# An antibody Fv against a DUF211 protein, mutation by mutation

The starting design was an antibody Fv that sat across an acidic patch of strands and loops on its target, a DUF211 domain-containing protein.

Target sequence: MAIIRRIILDVLKPHQPKASEFAMTLADLGNEYQVHLAVIEVDENTESVQLEIKAPNINFELVQAAIIDMGASLHSIDEVDAISQSKFSQQD

Starting design: VH: EVQLVESGGGLVQPGGSLRLSCAASGFPIRKFGMNWVRQAPGKGLEWVGEIKSRIKGGTTHYAESVKGRFTISRDDSKNSLYLQMNSLKTEDTAVYYCARKGAVEYLFKNDELNEAPWGQGTTVTVSS VL: DIVMTQTPLSLSVTPGQPASISCKSSQSVVTSNGYTLFNWVLQKPGQSPQRLIYEASNRDSGVPDRFSGSGSGTDFTLKISRVEAEDVGVYYCMQQYKGTTFGQGTKLEIK

Backbone model:
């Protein structure tokens, strides 16, 4: 069974919420979520951002739903790190 | 290292055509807005046009002085930007620069993201 | 679209003296969440343009602290507290809020 430990996403967001609030909302999806957000380009209406999310077990559907709930759109998944779980690892 | 290198300049007669290239290295051009900027001899900088990042639809926009005559394109697989110039006029004589739109978020001071590189320029001369 | 108007168009400054360049945009270049999409660009003699100040007031890497940018909305100022010989060149204001446009340039010379 494989799990996702790290993703890099290319996201287009409206100006609100601010980049800091956007990153904090994603980090709140789980206790071990680490979020790095880089603002790549800003124009009069939107911001393109690159997101790096690291966690012991990333729930990608939850991340995507949160992005959409904040009025943003996911345009590409640039990197994914996945690992296998041993049968002795307990995940919850 | 982030770098832009223009090429394709030269001497051309009025009414002629020329295609400029801009080779990018150190970053994927598809993720950034890219600009062409020109400078006539002894004059200031003049924006020629842009192509937006892929995430923003990859649309192009042009200065009024070149609309209908110039076309900007991008080849993401070759990491290159192009300027097709048609119906050239003597007033198009200039050094042409390509430039990347820099990141503007100062709270995330990553040198790679905060760079706003310009190329060294390529010279276009339009004369009889 | 957005017109950038620089004053003065030329400056002749004694070394060690201050210099100030103003730029006005025909409309606001500030996004609703507070990004100021305004830059200062320097072109030294014989060189390509190079960004000096981004987002109105942030110095690029390697830019001496005698350079400062300020302003908001439509009115922007670049100040050099003590002009040095290496500061010679043409200074352009530039907006990237909607498309890109440049001011006319201010040529800085040493007396």
């Amino acid at each position: 069974m494989a799990i996702i430990r790290r993703i890099i996403l290319d996201v287009l967001k409206p100006h609100q919420p601010k980049a800091s609030e956007f990153a904090m909302t994603l980090a709140d999806l789980g206790n071990e979520y680490q979020v790095h957000l880089a603002v790549i380009e800003v124009d009069e209406n939107t911001e393109s951002v690159q997101l790096e999310i690291k966690a012991p077990n990333i729930n990608f559907e939850l991340v995507q739903a949160a992005i959409i709930d904040m009025g943003a759109s996911l345009h590409s998944i640039d990197e994914v790190d996945a690992i296998s779980q041993s049968k002795f690892s307990q995940q919850d | 290292e982030v770098q832009l290198v223009e090429s394709g300049g030269g001497l051309v007669q009025p009414g002629g055509s020329l295609r400029l290239s801009c080779a990018a290295s150190g970053f994927p051009i598809r993720k950034f807005g890219m600009n062409w900027v020109r400078q006539a001899p002894g004059k200031g900088l003049e924006w020629v046009g842009e192509i937006k990042s892929r995430i923003k639809g990859g649309t192009t926009h042009y200065a009024e002085s070149v609309k209908g005559r110039f076309t900007i394109s991008r080849d993401d697989s070759k990491n290159s930007l192009y300027l097709q110039m048609n119906s050239l006029k003597t007033e198009d004589t200039a050094v042409y620069y390509c430039a990347r739109k820099g990141a503007v978020e100062y709270l995330f001071k990553n040198d790679e993201l905060n760079e706003a590189p310009w190329g060294q320029g390529t010279t276009v001369t339009v004369s009889s | 679209d957005i017109v950038m108007t620089q004053t003065p168009l030329s400056l002749s400054v004694t070394p060690g003296q201050p210099a100030s360049i103003s730029c006005k945009s025909s409309q606001s270049v500030v996004t609703s969440n507070g990004y100021t999409l305004f830059n200062w660009v320097l072109q030294k003699p014989g060189q390509s343009p190079q960004r000096l100040i981004y987002e109105a007031s942030n110095r690029d890497s390697g830019v001496p602290d005698r350079f400062s940018g300020s302003g908001s909305g439509t009115d922007f100022t670049l100040k050099i507290s003590r002009v040095e010989a290496e500061d010679v060149g043409v200074y352009y204001c530039m907006q990237q809020y909607k498309g890109t446009t440049f001011g006319q340039g201010t040529k800085l010379e040493i007396k």

The structures and binding effects described here, however plausible, were computed and not measured. Numbering is sequential along each chain and follows no antibody scheme. Binder residues carry VH or VL; all others belong to the target.

The interface centered on the target stretch from Ile40 to Glu44. VH Phe32 and VH Leu113 covered Ile40, while VH Val104, VL Tyr35 and VL Leu37 gathered around Val42. VH Lys31 formed a salt bridge with Asp78, VH Lys52 with Asp43, and VH Lys56 with Glu41 and Asp43. VH Ile55 nestled beside Leu12, and the VL loops reached His15, Glu44 and Glu47.

## CDR-H2 and the tip of CDR-H3

The first mutant was VH K56R/Y106S. Besides its salt bridges, VH Lys56 lay against Leu12, while VH Tyr106 had no lasting contact. The mutant's predicted association with the target was favored over that of the start, and it became the incumbent, the design that subsequent mutants were built on and compared with.

VH Arg56 kept the lysine's contacts and added hydrogen bonds to the Thr46 side chain and the backbones of Glu41 and Thr46. VH Ser106 met Val39, and VH Leu107 reached Ser20. Arginine can donate more hydrogen bonds than lysine, which plausibly suited this acidic site, although either mutation could have contributed.

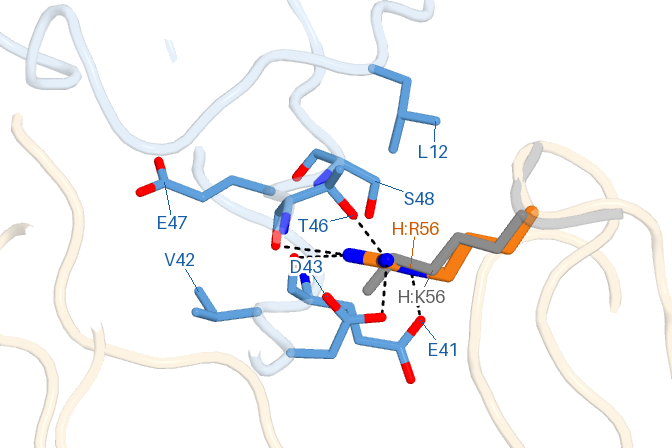
VH K56R near Glu41, Asp43 and Thr46, with the old side chain in gray, the new one in orange and target residues in blue. In every panel, a dashed line is a polar contact in that particular model; only those that persist from model to model count as bonds in the text.

Next came VH S106L with VL S32N. VH Ser106 rested on Val39, and VL Ser32 only grazed His15 and Gln16. Grafting the pair onto the incumbent left its modelled grip about the same, and neither was kept. Both new residues made much the same contacts as the old, suggesting room for larger side chains but little reward.

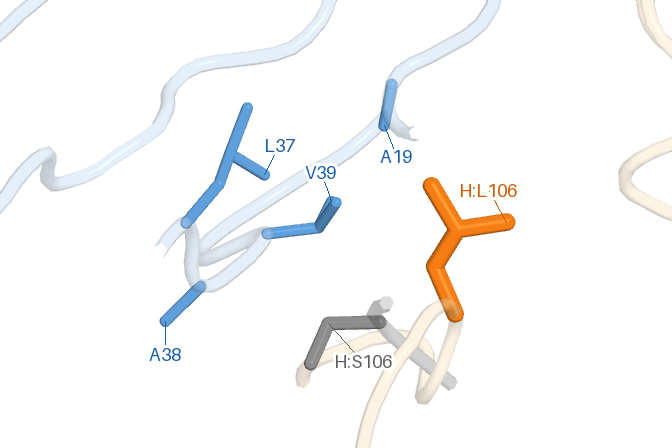
VH S106L beside the target's Ala19, Leu37, Ala38 and Val39.

## CDR-L1 and the VH contacts around Glu41

VH F32L with VL T31N changed residues that lay against Ile40 and His15, respectively. Predicted binding was weaker. VH Leu32 touched Ile40 and Glu41, and VL Asn31 hydrogen-bonded to His15 and the Asp43 backbone. CDR-H3 gained contacts too, but VH Leu107, VH Phe108 and VH Leu113 each lost one, and that hydrophobic packing may have been worth more.

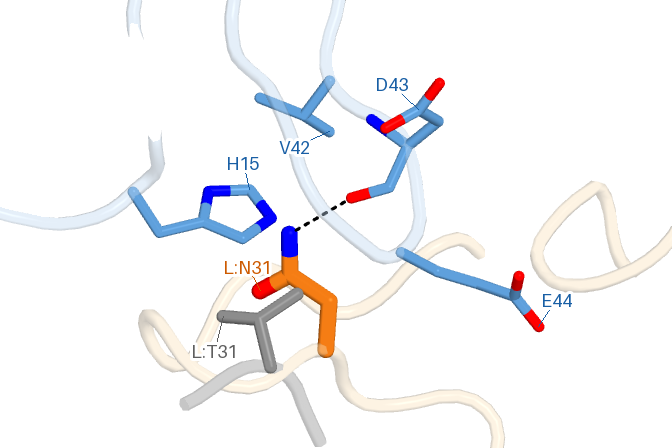
VL T31N with His15, Val42, Asp43 and Glu44.

VH S53K with VL S32Y replaced two serines that made only glancing contact in the incumbent, the former with Glu41 and the latter with His15 and Gln16. The computed verdict was a severely impaired binder. The mutant could not be placed reliably on the target, so crowding by the larger side chains is only a guess.

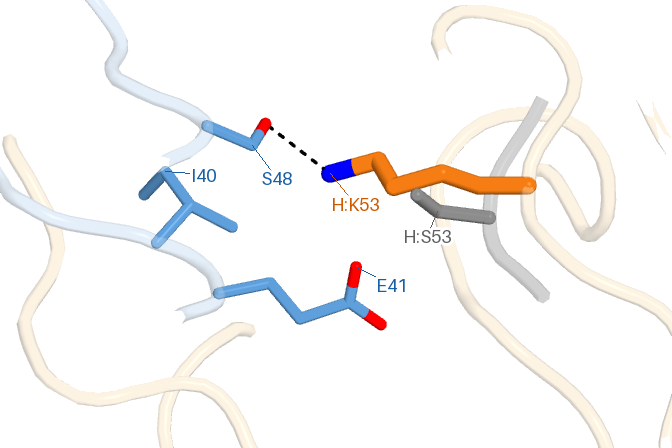
VH S53K shown with Ile40, Glu41 and Ser48.

VL S32I/L37F altered the same peripheral VL serine along with VL Leu37, which leaned on Val42 and Asp43. The predicted effect on binding was a loss. VL Ile32 reached His15 and Glu44, and VL Phe37 kept the leucine's partners. However, VL Thr31 came off His15, VL Asn33 lost a hydrogen bond to it, and VH Lys101 lost its bond to the Val42 backbone. The added bulk may have nudged these neighbors out of place.

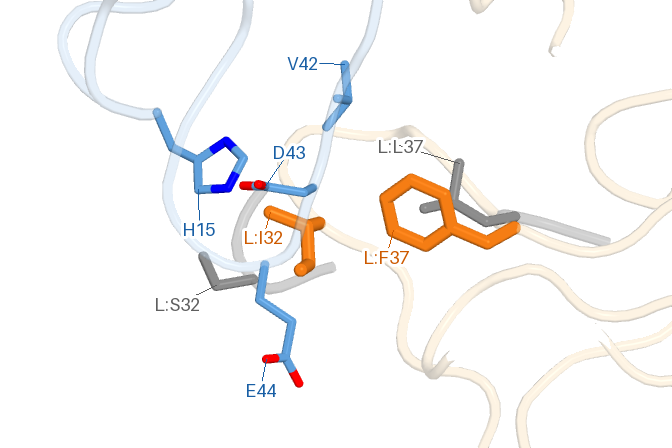
VL S32I/L37F near His15, Val42, Asp43 and Glu44, with the old binder overlaid on the new pose.

VH K52Y with VL K98N removed two lysines: VH Lys52, by now just brushing Asp43, and VL Lys98, which lay against Glu44. Modelled recognition of the target was poorer than in the incumbent. VH Tyr52 hardly engaged Asp43, VL Asn98 hydrogen-bonded to Glu44, and VH Arg30 gained salt bridges, but VH Lys101 again let go of Val42. Giving up two positive charges beside an acidic loop was probably costly.

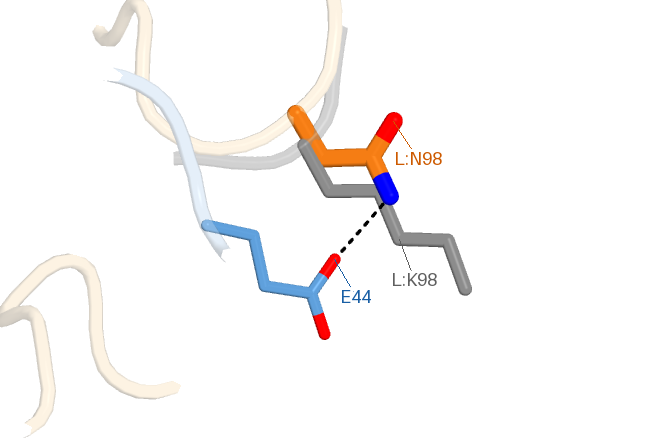
VL K98N next to Glu44.

VH S53R with VL T31S revisited the serine at the edge of Glu41 and the threonine on His15. Association was predicted to be strongly disfavored relative to the incumbent. VH Arg53 itself looked well placed, with a salt bridge to Asp10 and a hydrogen bond to Ser48. Yet VH Arg56 left Leu12, VH Lys101 lost both Glu41 and Val42, and VL Ser31 no longer held His15. Both mutants with a long basic residue at VH position 53 fared very badly, suggesting a need for something small there, though each carried a second mutation.

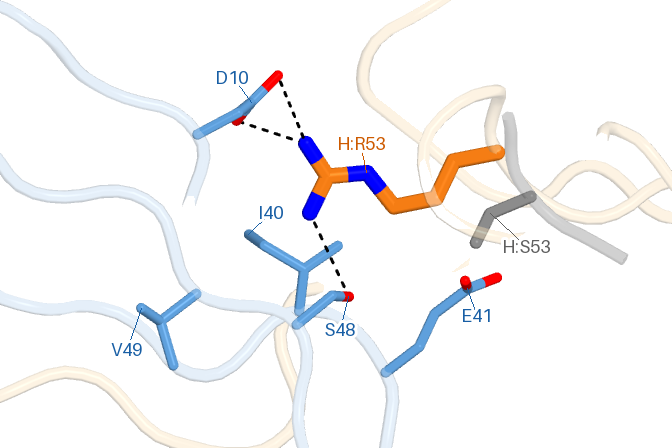
VH S53R among Asp10, Ile40, Glu41 and Ser48.

## Around Leu12 and the Asp43–Glu44 loop

VH I55H/R56K changed the isoleucine that fitted among Asp10, Val11, Leu12, Ser48 and His75, and the arginine that held Glu41, Asp43 and Thr46. Grafting these onto the incumbent loosened its predicted grip. VH His55 gained a backbone hydrogen bond to His75 but packed only against that residue and Asp10. VH Lys56 retained just Leu12 and Asp43. Thinner packing and a smaller polar network could both have mattered.

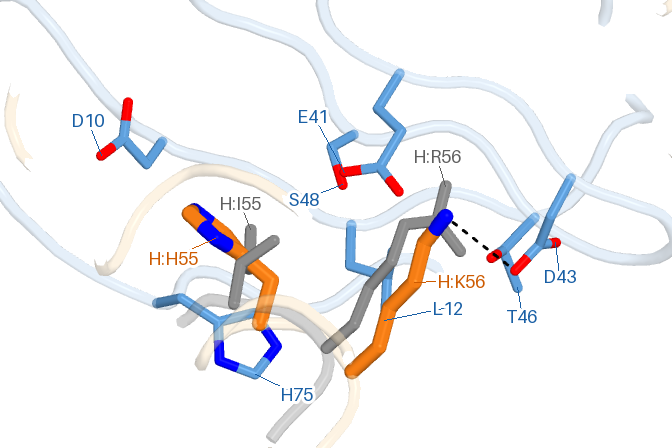
VH I55H/R56K with Asp10, Leu12, Glu41, Asp43 and His75.

VH V104I with VL Y97R involved a valine on Val42 and a tyrosine that lay against Glu44, bonded to it backbone to backbone. Computed binding was weaker. VH Ile104 stayed on Val42, while VL Arg97 formed a salt bridge with Glu44 but lacked the backbone bond, and VH Leu107 left Ser20. A surface charge pair may have been a poor exchange for a bond that fixed the loop's position.

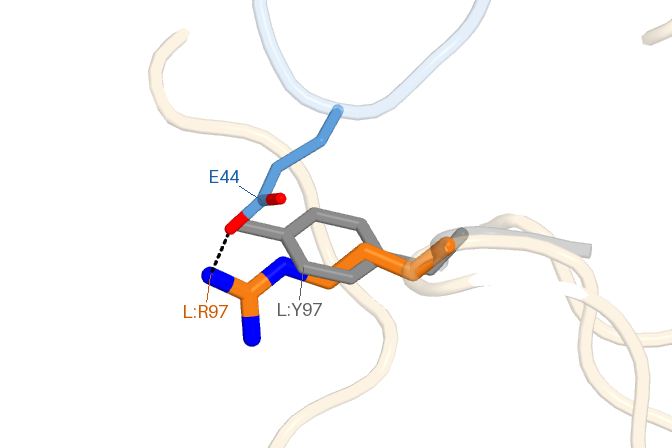
VL Y97R beside Glu44.

VH K31R/R56K swapped two basic residues. VH Lys31 bridged Asp10 and Asp78 in the incumbent, and VH Arg56 bridged Glu41 and Asp43. The prediction was an impaired binder. VH Arg31 paired only with Asp78, and VH Lys56 kept Asp43 and Thr46 but lost the polar bonds to Glu41. Since net charge was unchanged, side-chain shape and hydrogen bonding likely made the difference.

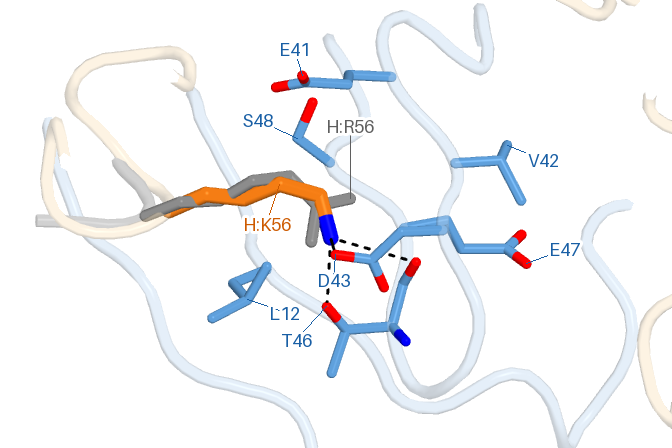
VH R56K with Leu12, Glu41, Asp43 and Thr46.

## The aromatic contacts

VH F108Y with VL Y35F added one hydroxyl and removed another. VH Phe108 touched the target's His36 and Leu37, and VL Tyr35 touched Val42 and Glu47. The predicted effect was essentially no change, so the incumbent stayed. VH Tyr108 kept only His36, while VL Phe35 kept both partners, suggesting that the ring did the work at that VL position.

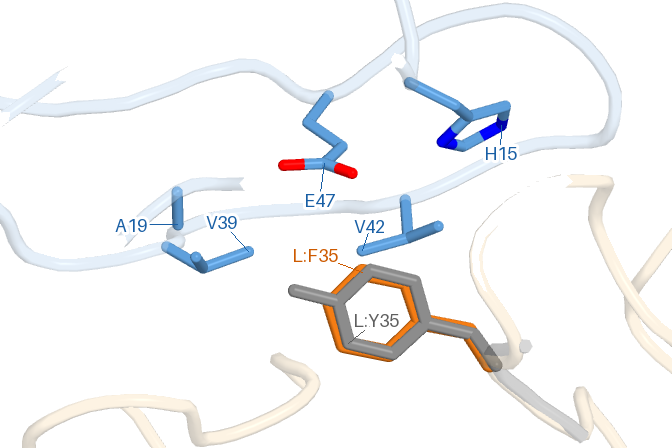
VL Y35F near His15, Val42 and Glu47.

In VH F32Y/L107V, the outgoing residues rested on Ile40 and Ser20, respectively. Modelled recognition was about equal to that of the incumbent, which was retained. VH Tyr32 still covered Ile40, whereas VH Val107 had no stable partner. The Ser20 contact therefore seemed dispensable.

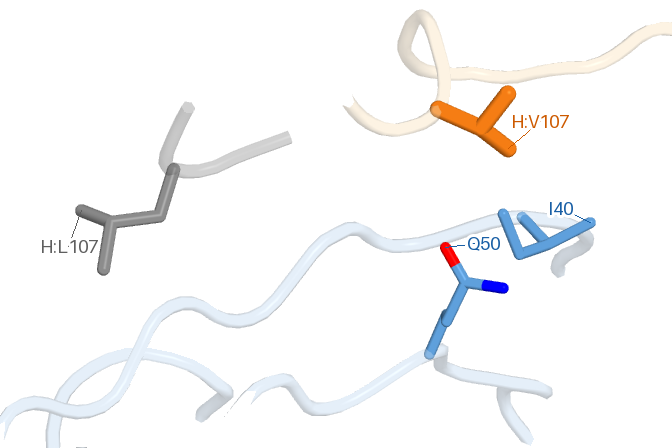
VH L107V with Ile40 and Gln50, the old binder overlaid on the new pose.

## Along the strand at Val39 and Ile40

VH G102Y with VL Y97D replaced a glycine that skimmed Ile40 and the tyrosine bonded to Glu44. Predicted association was disfavored relative to the incumbent. VH Tyr102 gained no real contact, VL Asp97 scarcely reached Asp43 and Glu44, and the bond from VH Lys101 to Val42 disappeared. Repulsion between the new aspartate and the acidic loop was a likely contributor.

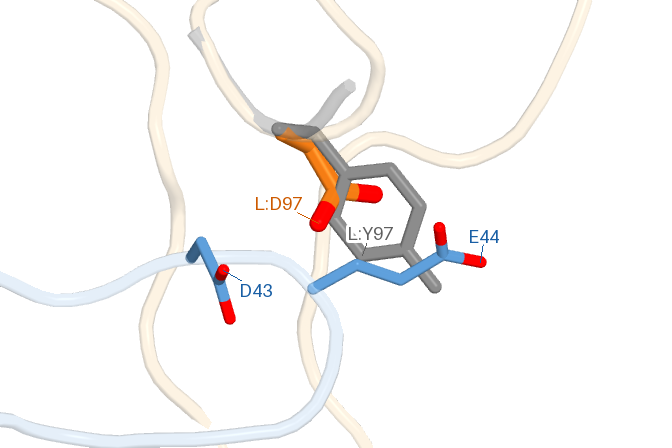
VL Y97D with Asp43 and Glu44.

VH A103P with VL T31S changed an alanine against Ile40 and the threonine against His15. Adding the pair loosened the incumbent's modelled grip. VH Pro103 only brushed the strand, and VL Ser31 lost His15. As in the other mutant containing VL T31S, VH Lys101 lost its hold and VH Arg56 left Leu12. The threonine's methyl group may have helped seat the Fv, though proline could also have distorted CDR-H3.

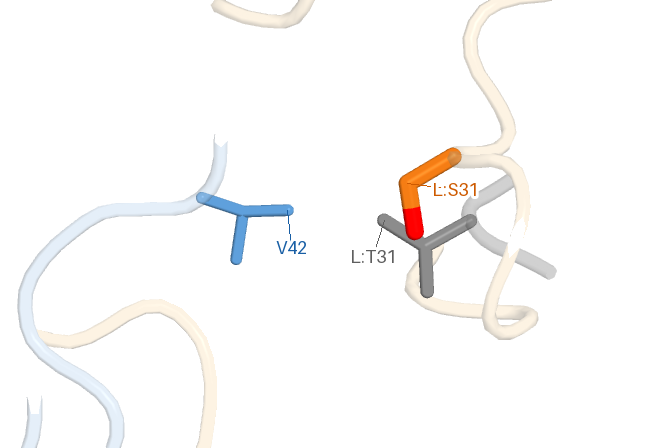
VL T31S near Val42, with the old binder overlaid on the new pose.

VH G33T/S106N replaced a glycine whose backbone bonded to Glu41 and the serine on Val39. Predicted binding was stronger, and this mutant became the incumbent. VH Thr33 kept the backbone bond and added a side-chain hydrogen bond to Glu41. VH Asn106 bonded to the Val39 backbone, and VH Arg30 gained salt bridges to Asp10 and Asp78. These modest polar side chains apparently added bonds without displacing the central ones.

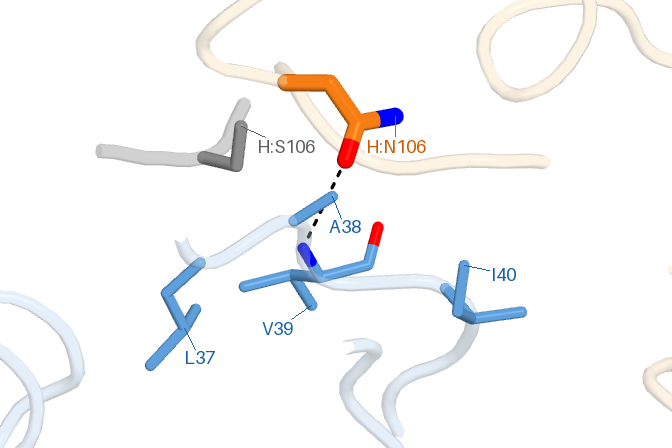
VH S106N alongside the target's Leu37, Ala38, Val39 and Ile40.

VH E105Y/N106S changed a glutamate with no persistent contact and the asparagine bonded to Val39. The computed verdict was a roughly equivalent binder, and the incumbent stood. Neither new residue held the target steadily, and VH Arg30 lost Asp78. The Val39 bond thus seemed to matter little, pointing to VH Thr33 as the likelier source of the preceding gain, although it was never tested alone.

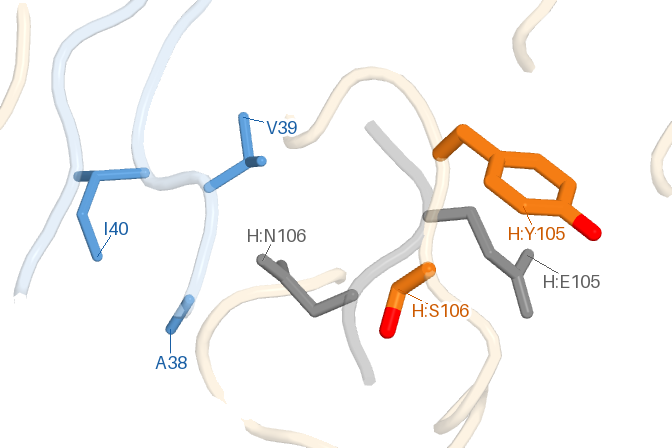
VH E105Y/N106S with Ala38, Val39 and Ile40.

## The interface as a whole

The best design carried VH G33T/K56R/Y106N and an unchanged VL. It was predicted to bind far better than the start, with moderate confidence in the modelled interface.

Final design: VH: EVQLVESGGGLVQPGGSLRLSCAASGFPIRKFTMNWVRQAPGKGLEWVGEIKSRIRGGTTHYAESVKGRFTISRDDSKNSLYLQMNSLKTEDTAVYYCARKGAVENLFKNDELNEAPWGQGTTVTVSS VL: DIVMTQTPLSLSVTPGQPASISCKSSQSVVTSNGYTLFNWVLQKPGQSPQRLIYEASNRDSGVPDRFSGSGSGTDFTLKISRVEAEDVGVYYCMQQYKGTTFGQGTKLEIK

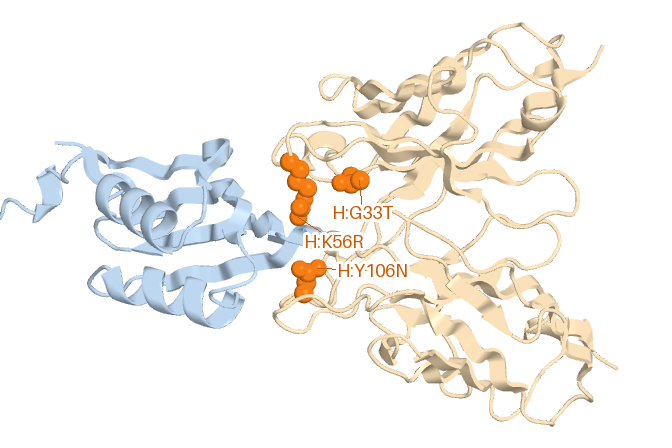
The final complex, with the target in pale blue, the binder in pale orange and side chains that differ from the start as orange spheres.

The predictions favor a binder that meets this target's acids with well-placed hydrogen-bond donors and positive charges. That means arginine at VH 56 for Glu41, Asp43 and Thr46, threonine at VH 33 for Glu41, and VH Arg30 and VH Lys31 facing Asp10 and Asp78. Around these, they favor hydrophobic packing: VH Ile55 by Leu12, an aromatic ring at VH 32 on Ile40, and another at VL 35 on Val42.

They also favor keeping VL Thr31 on His15, VL Tyr97 on Glu44 and the bond from VH Lys101 to the Val42 backbone, since every mutant that lost one of these was predicted to bind less well. VH positions 105 to 108 were more forgiving. Because mutations came in pairs, individual blame is uncertain, but the predictions argue against long basic residues at VH 53, lysine at VH 56, an acid facing Asp43 and Glu44, and any bulk that gains a local contact by unseating the central ones.